# Mutating a nanobody against a Bacillaceae NIPSNAP family protein

The target is a NIPSNAP family protein from Bacillaceae.

Target sequence: MIYELREYVASEDKVEALHKRFKDSTLPIFEKHHIVVKGFWTDHQNPGKLVYLCQFNSIEEQKAAWRSFGSDPEWIKIKQVSEANGSLVTSMTSTLLDPVDYTPQP

Starting nanobody, numbered sequentially like the target: QVQLVETGGGLVQPGGSLKLSCAASGSIDDDYVVGWYRQAPGKQRELVATMFGRIAIISEDSVKGRFTISRDNAKNTVYLQMNSLKPEDTAVYYCNAFDIDSPFESYWGQGTQVTVSS

Backbone model:
Amino acid sequence: MIYELREYVASEDKVEALHKRFKDSTLPIFEKHHIVVKGFWTDHQNPGKLVYLCQFNSIEEQKAAWRSFGSDPEWIKIKQVSEANGSLVTSMTSTLLDPVDYTPQP
Amino acid sequence: QVQLVETGGGLVQPGGSLKLSCAASGSIDDDYVVGWYRQAPGKQRELVATMFGRIAIISEDSVKGRFTISRDNAKNTVYLQMNSLKPEDTAVYYCNAFDIDSPFESYWGQGTQVTVSS
């Protein structure tokens, strides 16, 4: 079990477009490719920064899932159309995380 | 980081041909999706063609049969061959690329002007 924290900084004037793409297109395609999201947030002091947490069974499955997602013709078309007038994301970070045994259970 | 440079634009008469090049500073092999876009004066930028691996797609109906996209992996370059050019093809042509392994990032060139006039 491995987790991945992803942080995207939206391009100027693209914050709402980025959120709309996630809601309408990206999340359904994540489900198709077995990318399990545990939560979405914005940074309280920087609302243009989108943060989300993914869960995978292994590092190998994390790499395979992103490659499957990125090569999907449906995603490729959505990205190209939505970014015709510039990228929605100016920067991103990805941090792989190992769980610890003291996390409170829900 | 990948830097993209478009070349091959210029002035051409109707019915003429041009070949645009999108050269990358690093490898843009089978793992990269390359798109050609164009922006005519007063219009929105639009997707014209896509190259991903061996898949070549012409996205704009008005250029199907006239434009083709191809790749030279040894030169890290993707080409847009434009034949039977018409005045309505006049635009700035932009190259875009992204790595399927980093699917939320993308890179843009500065554009190259194509002008079709008598």

The structures and the effect of every mutation are computed predictions, not measurements.

## Step 1: G35L

The binder's G35, in CDR1, only grazes the target's Q80. What happens when it gains a leucine side chain?

Prediction: Binding is much weaker in the calculation. L35 rests against Q80, but hydrogen bonds to target N85, W75 and K79 disappear elsewhere. The added bulk probably disturbs the fit. The starting design remains the current lead.

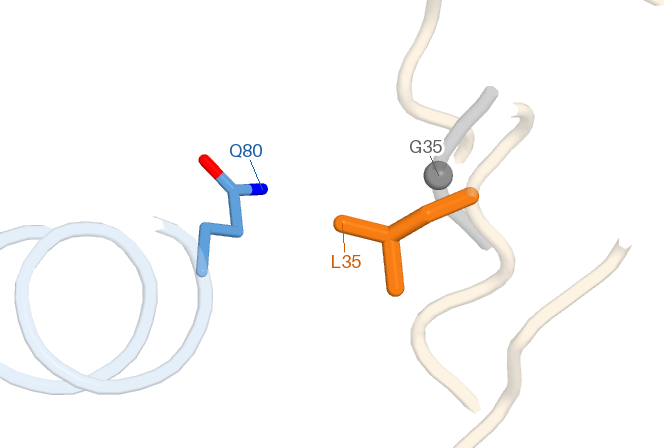
G35L beside target Q80, with the old side chain gray, the new one orange and target residues blue. Here and below, any dashes link polar atoms that lie close in one sampled model; the discussion ignores those that don't recur across predictions.

## Step 2: I100V

In CDR3, I100 lies against the target's helical residues R67, G70 and S71. How does valine, one carbon smaller, compare?

Prediction: The mutation is favored by the calculation and gives a new lead. V100 keeps G70 and S71 while releasing R67. A compact side chain may sit more comfortably against this helix.

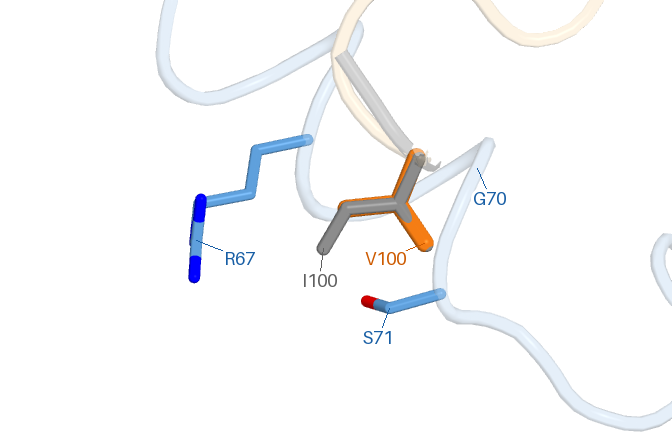
I100V with target R67, G70 and S71.

## Step 3: D31Y, F52D, F104Q and S106D

Binder D31 forms a salt bridge with target R67, F52 touches S71 and I76, and S106 hydrogen-bonds to E83 and S87. Binder F104 nestles among target Y8, F22, T26, F30, W66, F69 and W75. What does replacing all four do?

Prediction: The set is strongly disfavored by the calculation and is dropped. The binder cannot be placed reliably, so neither new contacts nor a single culprit can be identified.

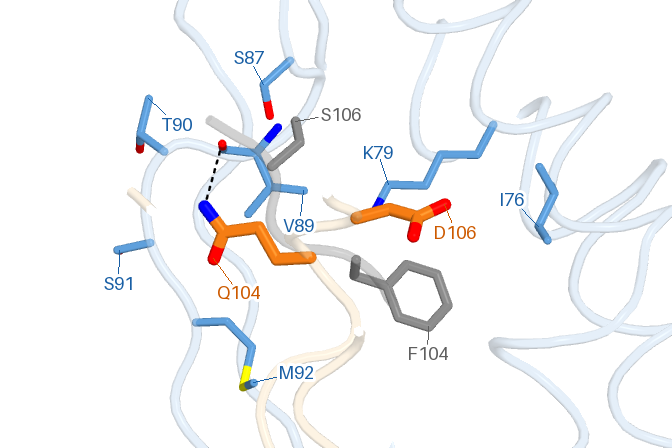
F104Q and S106D near target residues including I76, K79, S87 and M92.

## Step 4: V33I

V33 in CDR1 makes a nonpolar contact with target I76. What does an extra carbon do here?

Prediction: It is predicted to diminish binding, so V33 stays. I33 still meets I76, and binder F98 gains a contact with target Q80. These contacts do not explain the decline.

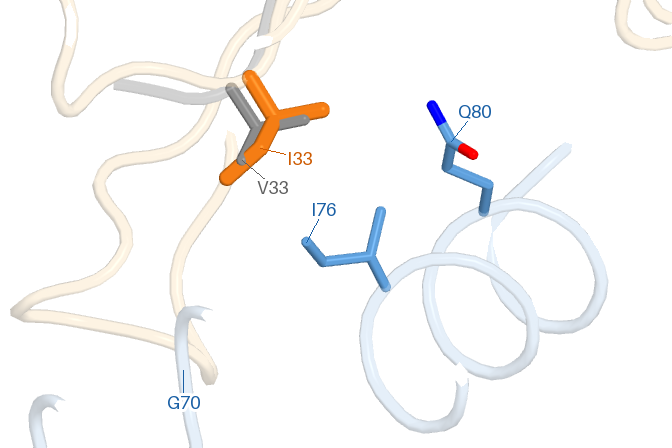
V33I with target G70, I76 and Q80.

## Step 5: F104Q

Binder F104, in CDR3, occupies the largely aromatic target cluster that includes Y8, F22 and W75. How does polar glutamine fare as the only mutation?

Prediction: Predicted binding is stronger, and this becomes the current lead. Q104 lies against target M92 instead, and the binder repositions. Its framework residues Q44, R45 and T50's neighborhood meet the target differently: Q44 packs against N85, R45 hydrogen-bonds to the A84 backbone, and T50 in CDR2 presses against Q80. Binder Y37 loses its bond to the Q80 backbone. The new overall fit seems to outweigh leaving the cluster.

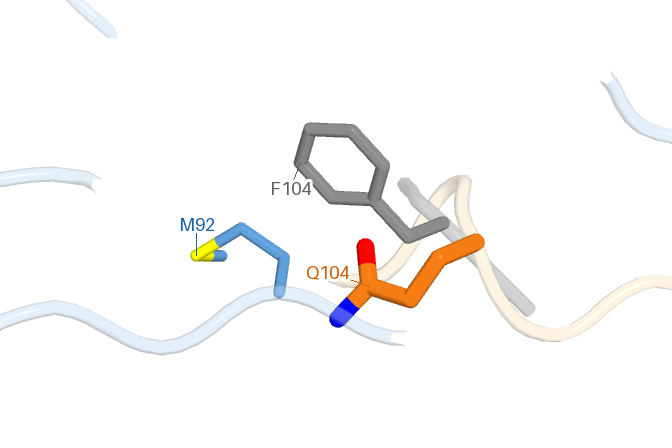
F104Q with target M92, the old binder overlaid on the new pose.

## Step 6: T50V

T50 in CDR2 both touches target Q80 and hydrogen-bonds to it. Valine has a similar shape without the hydroxyl, so how does it compare?

Prediction: Predicted binding is far weaker, and T50 is retained. V50 contacts target I76 rather than Q80. Although binder Y37 gains a hydrogen bond to Q80, the threonine's own bond is probably hard to replace.

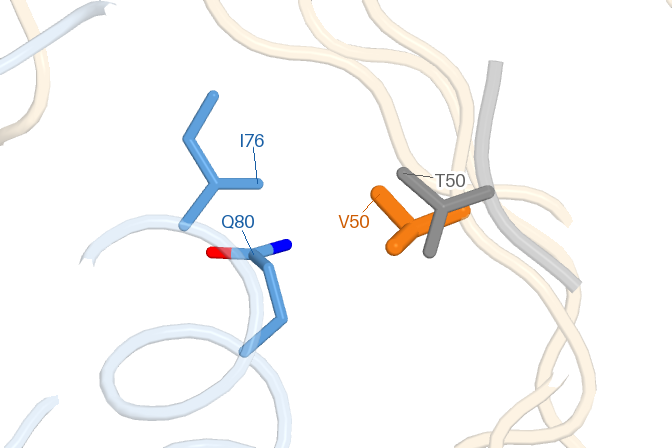
T50V with target I76 and Q80.

## Step 7: D101E

D101 in CDR3 forms a salt bridge with target R67. What follows from carrying the same charge on a longer side chain?

Prediction: The calculation strongly disfavors it, leaving the lead unchanged. E101 keeps the bridge and adds a backbone hydrogen bond with target R6. However, the binder moves, and its Q44 and R45 lose contacts with target A84 and N85. The extra length may preserve one pairing at the expense of the framework's grip.

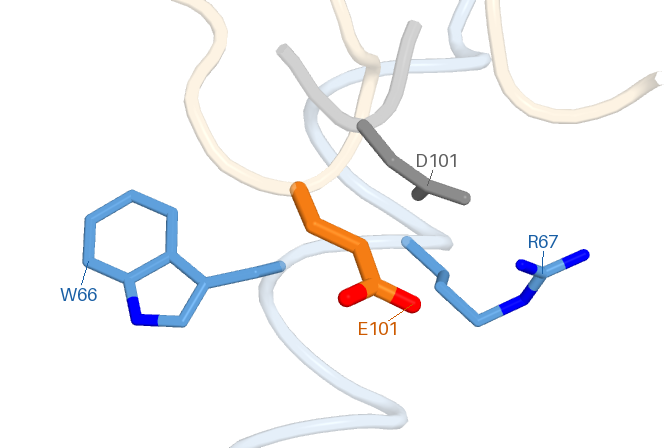
D101E with target W66 and R67.

## Step 8: V100H

In the current lead, V100 rests against target R67 and G70. How does histidine's polar ring fare there?

Prediction: V100H is predicted to diminish binding greatly and is set aside. No dependable arrangement of the complex emerges. The ring may be too bulky or too polar to lie so close to the helix.

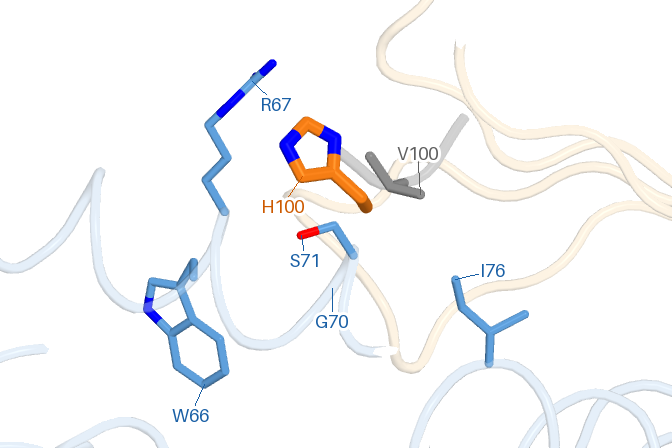
V100H with target W66, R67, G70, S71 and I76.

## Step 9: F52L, R54E, D101E and Q104F

Binder F52 touches target S71 and I76, R54 has no consistent partner, D101 pairs with R67, and Q104 meets M92. What is the combined effect of these mutations?

Prediction: Predicted binding is much weaker, and the lead stands. L52 and E101 keep their predecessors' partners, while E54 finds none. F104 returns to the aromatic cluster, the binder reorients, and its Q44 loses target N85. D101E is a plausible contributor given step 7, but this step cannot separate the four.

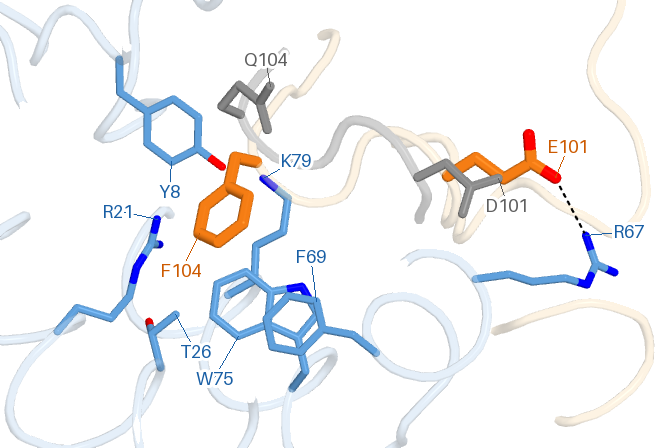
Q104F and D101E with target residues including Y8, R67, F69 and W75, the old binder overlaid on the new pose.

## Step 10: G35V, F98Q, V100I and D101E

Binder G35 skims target Q80, F98 leans on K79, V100 meets R67 and G70, and D101 pairs with R67. How does changing them together turn out?

Prediction: The combination is heavily disfavored by the calculation, and none of it is kept. The binder's placement is too uncertain to read contacts from. Steps 1, 2 and 7 cast suspicion on three of the mutations without settling their shares.

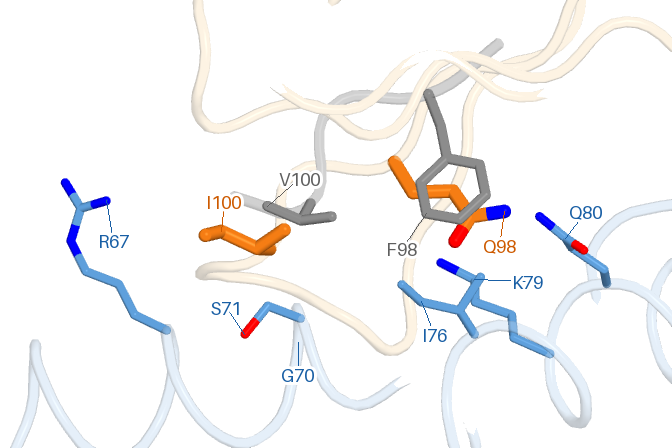
V100I and F98Q with target R67, G70, S71, I76, K79 and Q80.

## Step 11: F52V

The ring of F52, in CDR2, spans target S71 and I76. What does a small branched side chain do in its place?

Prediction: Predicted binding becomes far weaker, so F52 stays. V52 reaches I76 but not S71, and the binder settles differently, with its Q44 losing target N85. Valine is probably too short to cover both residues.

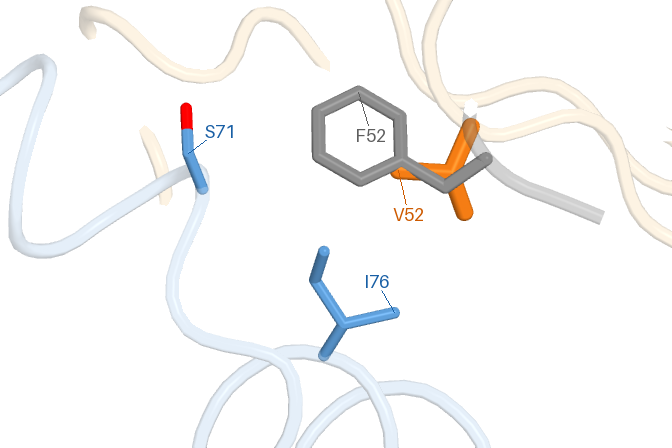
F52V with target S71 and I76.

## Step 12: F52L, A56V, Q104F and S106V

Binder F52 contacts target S71 and I76, and Q104 contacts M92. Neither A56 nor S106 has a lasting partner in the current lead. What comes of these four nonpolar replacements?

Prediction: Together they are predicted to boost binding, and all four enter the new lead. L52 covers S71 and I76, V56 makes no stable contact, and V106 brushes target K79. F104 now lies against target Y8, V89 and M92, rather than in its original cluster. Binder V33 and Y37 gain contacts with target Q80.

The new seat for F104 and the closer hold on Q80 may both help, though no single mutation can be credited. F52L and Q104F also appear in step 9, so their accompanying mutations evidently matter.

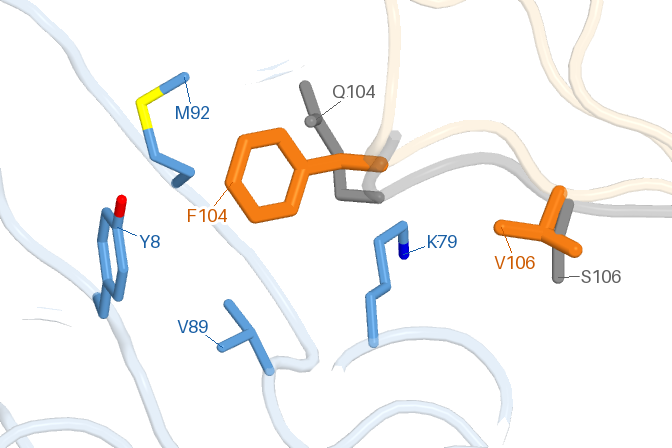
Q104F and S106V with target Y8, K79, V89 and M92.

## Step 13: I57L

I57 in CDR2 sits against target P73, I76 and K77. How does its isomer leucine compare?

Prediction: Predicted binding is weaker, and I57 remains. L57 has the same partners, but binder Y37 loses its packing against target Q80, and L47 loses V81. The different branching may nudge the neighboring framework away.

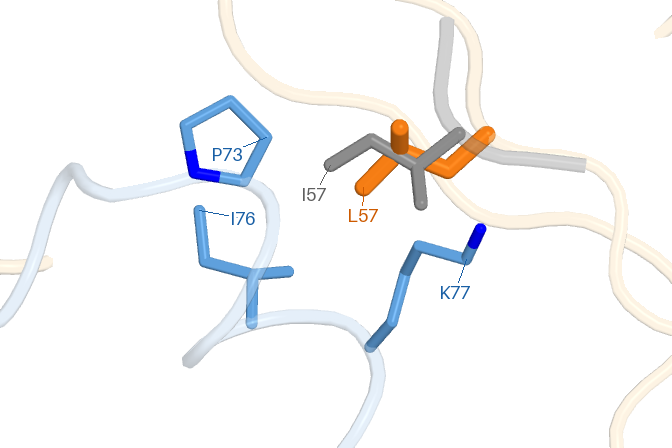
I57L with target P73, I76 and K77.

## Step 14: V33N

Binder V33 now touches both I76 and Q80 on the target. What happens with asparagine, which can form hydrogen bonds?

Prediction: The calculation strongly disfavors V33N, and it is discarded. N33 bonds to Q80 but gives up I76, while binder T50 loses its hold on Q80. The new bond seems to compete with an existing one while sacrificing a nonpolar contact.

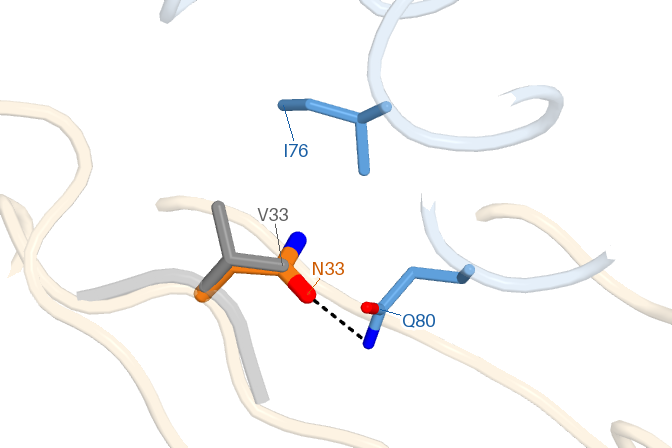
V33N with target I76 and Q80.

## Step 15: V106W

V106 in CDR3 has only a glancing contact with target K79. How does a large tryptophan change things?

Prediction: It is predicted to diminish binding sharply, so V106 is kept. W106 spreads over target K79, Q80 and E83, but binder V33, Y37 and T50 each lose an interaction with Q80. The ring probably disrupts that network.

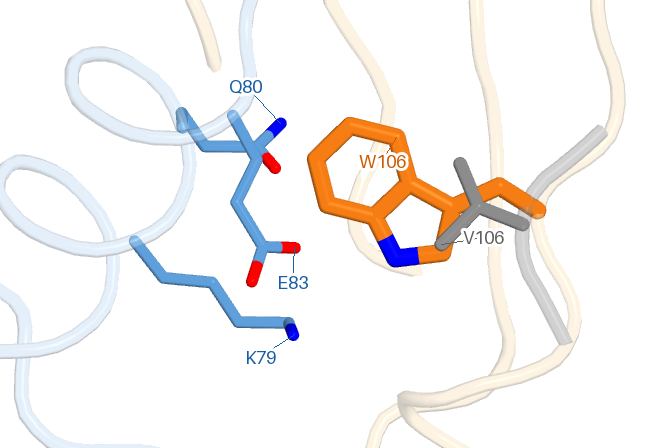
V106W with target K79, Q80 and E83.

## Step 16: V34T, G35N, N96T and D101Y

Binder V34 and G35 lie at the edge of target Q80, N96 hydrogen-bonds to it, and D101 pairs with target R67. What is the outcome of replacing all four?

Prediction: Predicted binding is much weaker, and the current lead holds. T34 and T96 have no regular partners, N35 grazes target I76, and Y101 only brushes R67. The binder also changes position. Losing both the hydrogen bond and the salt bridge is a likely cause, though neither is tested separately here.

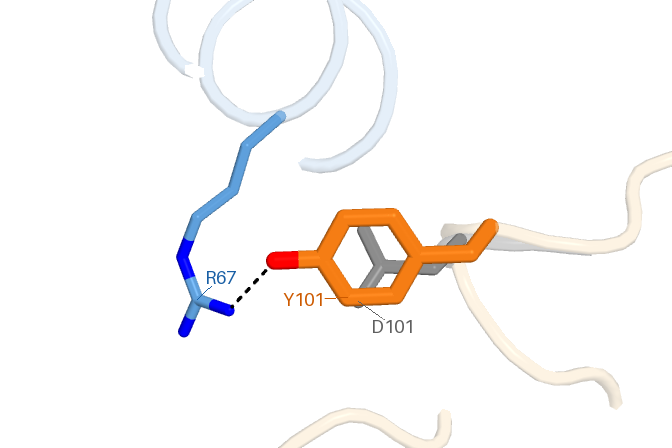
D101Y with target R67.

## Step 17: V100D

Binder V100 sits against target G70 and the positively charged R67. What does a negative charge do at this spot?

Prediction: V100D is strongly disfavored by the calculation and is not adopted. D100 makes only faint contact with target G70 and S71, and binder D31 and D101 both lose their salt bridges to R67. A third acid may repel the other two while removing useful nonpolar packing.

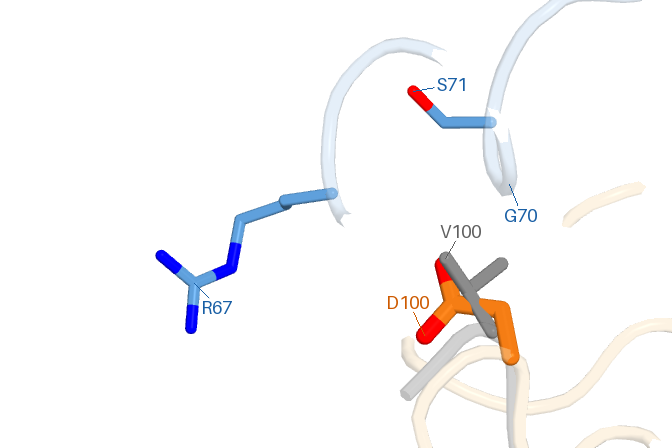
V100D with target R67, G70 and S71.

## Step 18: I58V

Binder I58, near the end of CDR2, just reaches target K77. What is the effect of shortening it?

Prediction: Predicted binding is essentially unchanged, and the lead keeps I58. V58 has the same marginal contact, suggesting that the missing carbon contributes little.

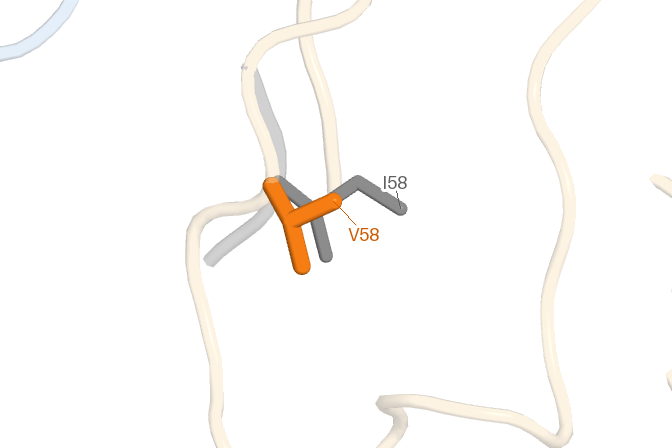
I58V, with no target residue near enough to be drawn.

## Step 19: F98M

F98 in CDR3 leans on target K79. How does flexible methionine compare with the rigid ring?

Prediction: The mutation is predicted to diminish binding, so F98 stays. M98 still touches K79, but binder Y37, T50 and N96 each lose a hydrogen bond to target Q80. The ring may help hold that network in place.

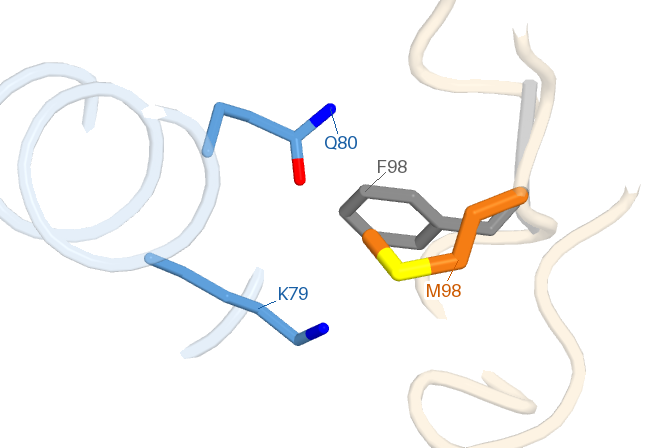
F98M with target K79 and Q80.

## The resulting design

The best design overall is the lead from step 12. It carries F52L, A56V, I100V and S106V, with position 104 back to phenylalanine. Its predicted binding is much stronger than that of the start, and its interface is modelled with confidence.

Final sequence: QVQLVETGGGLVQPGGSLKLSCAASGSIDDDYVVGWYRQAPGKQRELVATMLGRIVIISEDSVKGRFTISRDNAKNTVYLQMNSLKPEDTAVYYCNAFDVDSPFEVYWGQGTQVTVSS

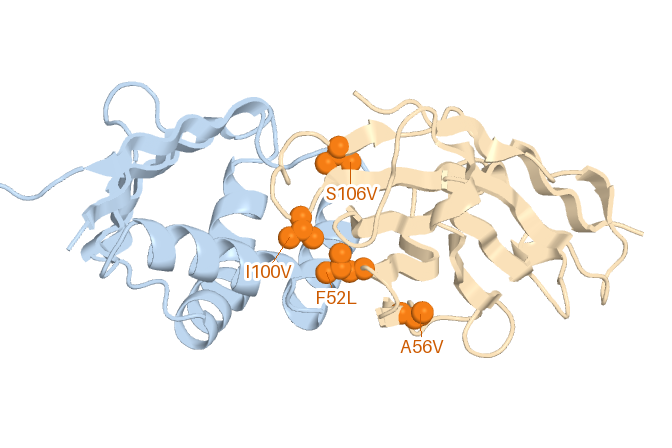
The final complex, with the target pale blue, the binder pale orange and side chains that differ from the start as orange spheres.

## What this target wants from a binder

The predictions favor a hydrogen-bond network around target Q80, supplied by binder Y37, T50 and N96 and apparently supported by aromatic F98. Keep the hydroxyl at binder position 50, and avoid leucine at 35 or tryptophan at 106. Both add local contact while costing interactions elsewhere.

Along the target surface from G70 to K77, the calculation prefers nonpolar binder side chains of particular sizes: valine at 33 and 100, isoleucine at 57, and leucine or phenylalanine at 52. Avoid asparagine at 33, histidine or aspartate at 100, and valine at 52.

Target R67 pairs with binder D31 and D101, and at 101 the predictions favor aspartate over the longer glutamate. At the other end, binder Q44, R45 and W108 meet target A84 and N85, a grip that loosens in several disfavored designs.

Binder position 104 depends on context. Both favored changes there leave it beside target M92, and neither places it in the original aromatic cluster. Throughout, the predictions favor preserving the whole fit over giving one side chain more to touch.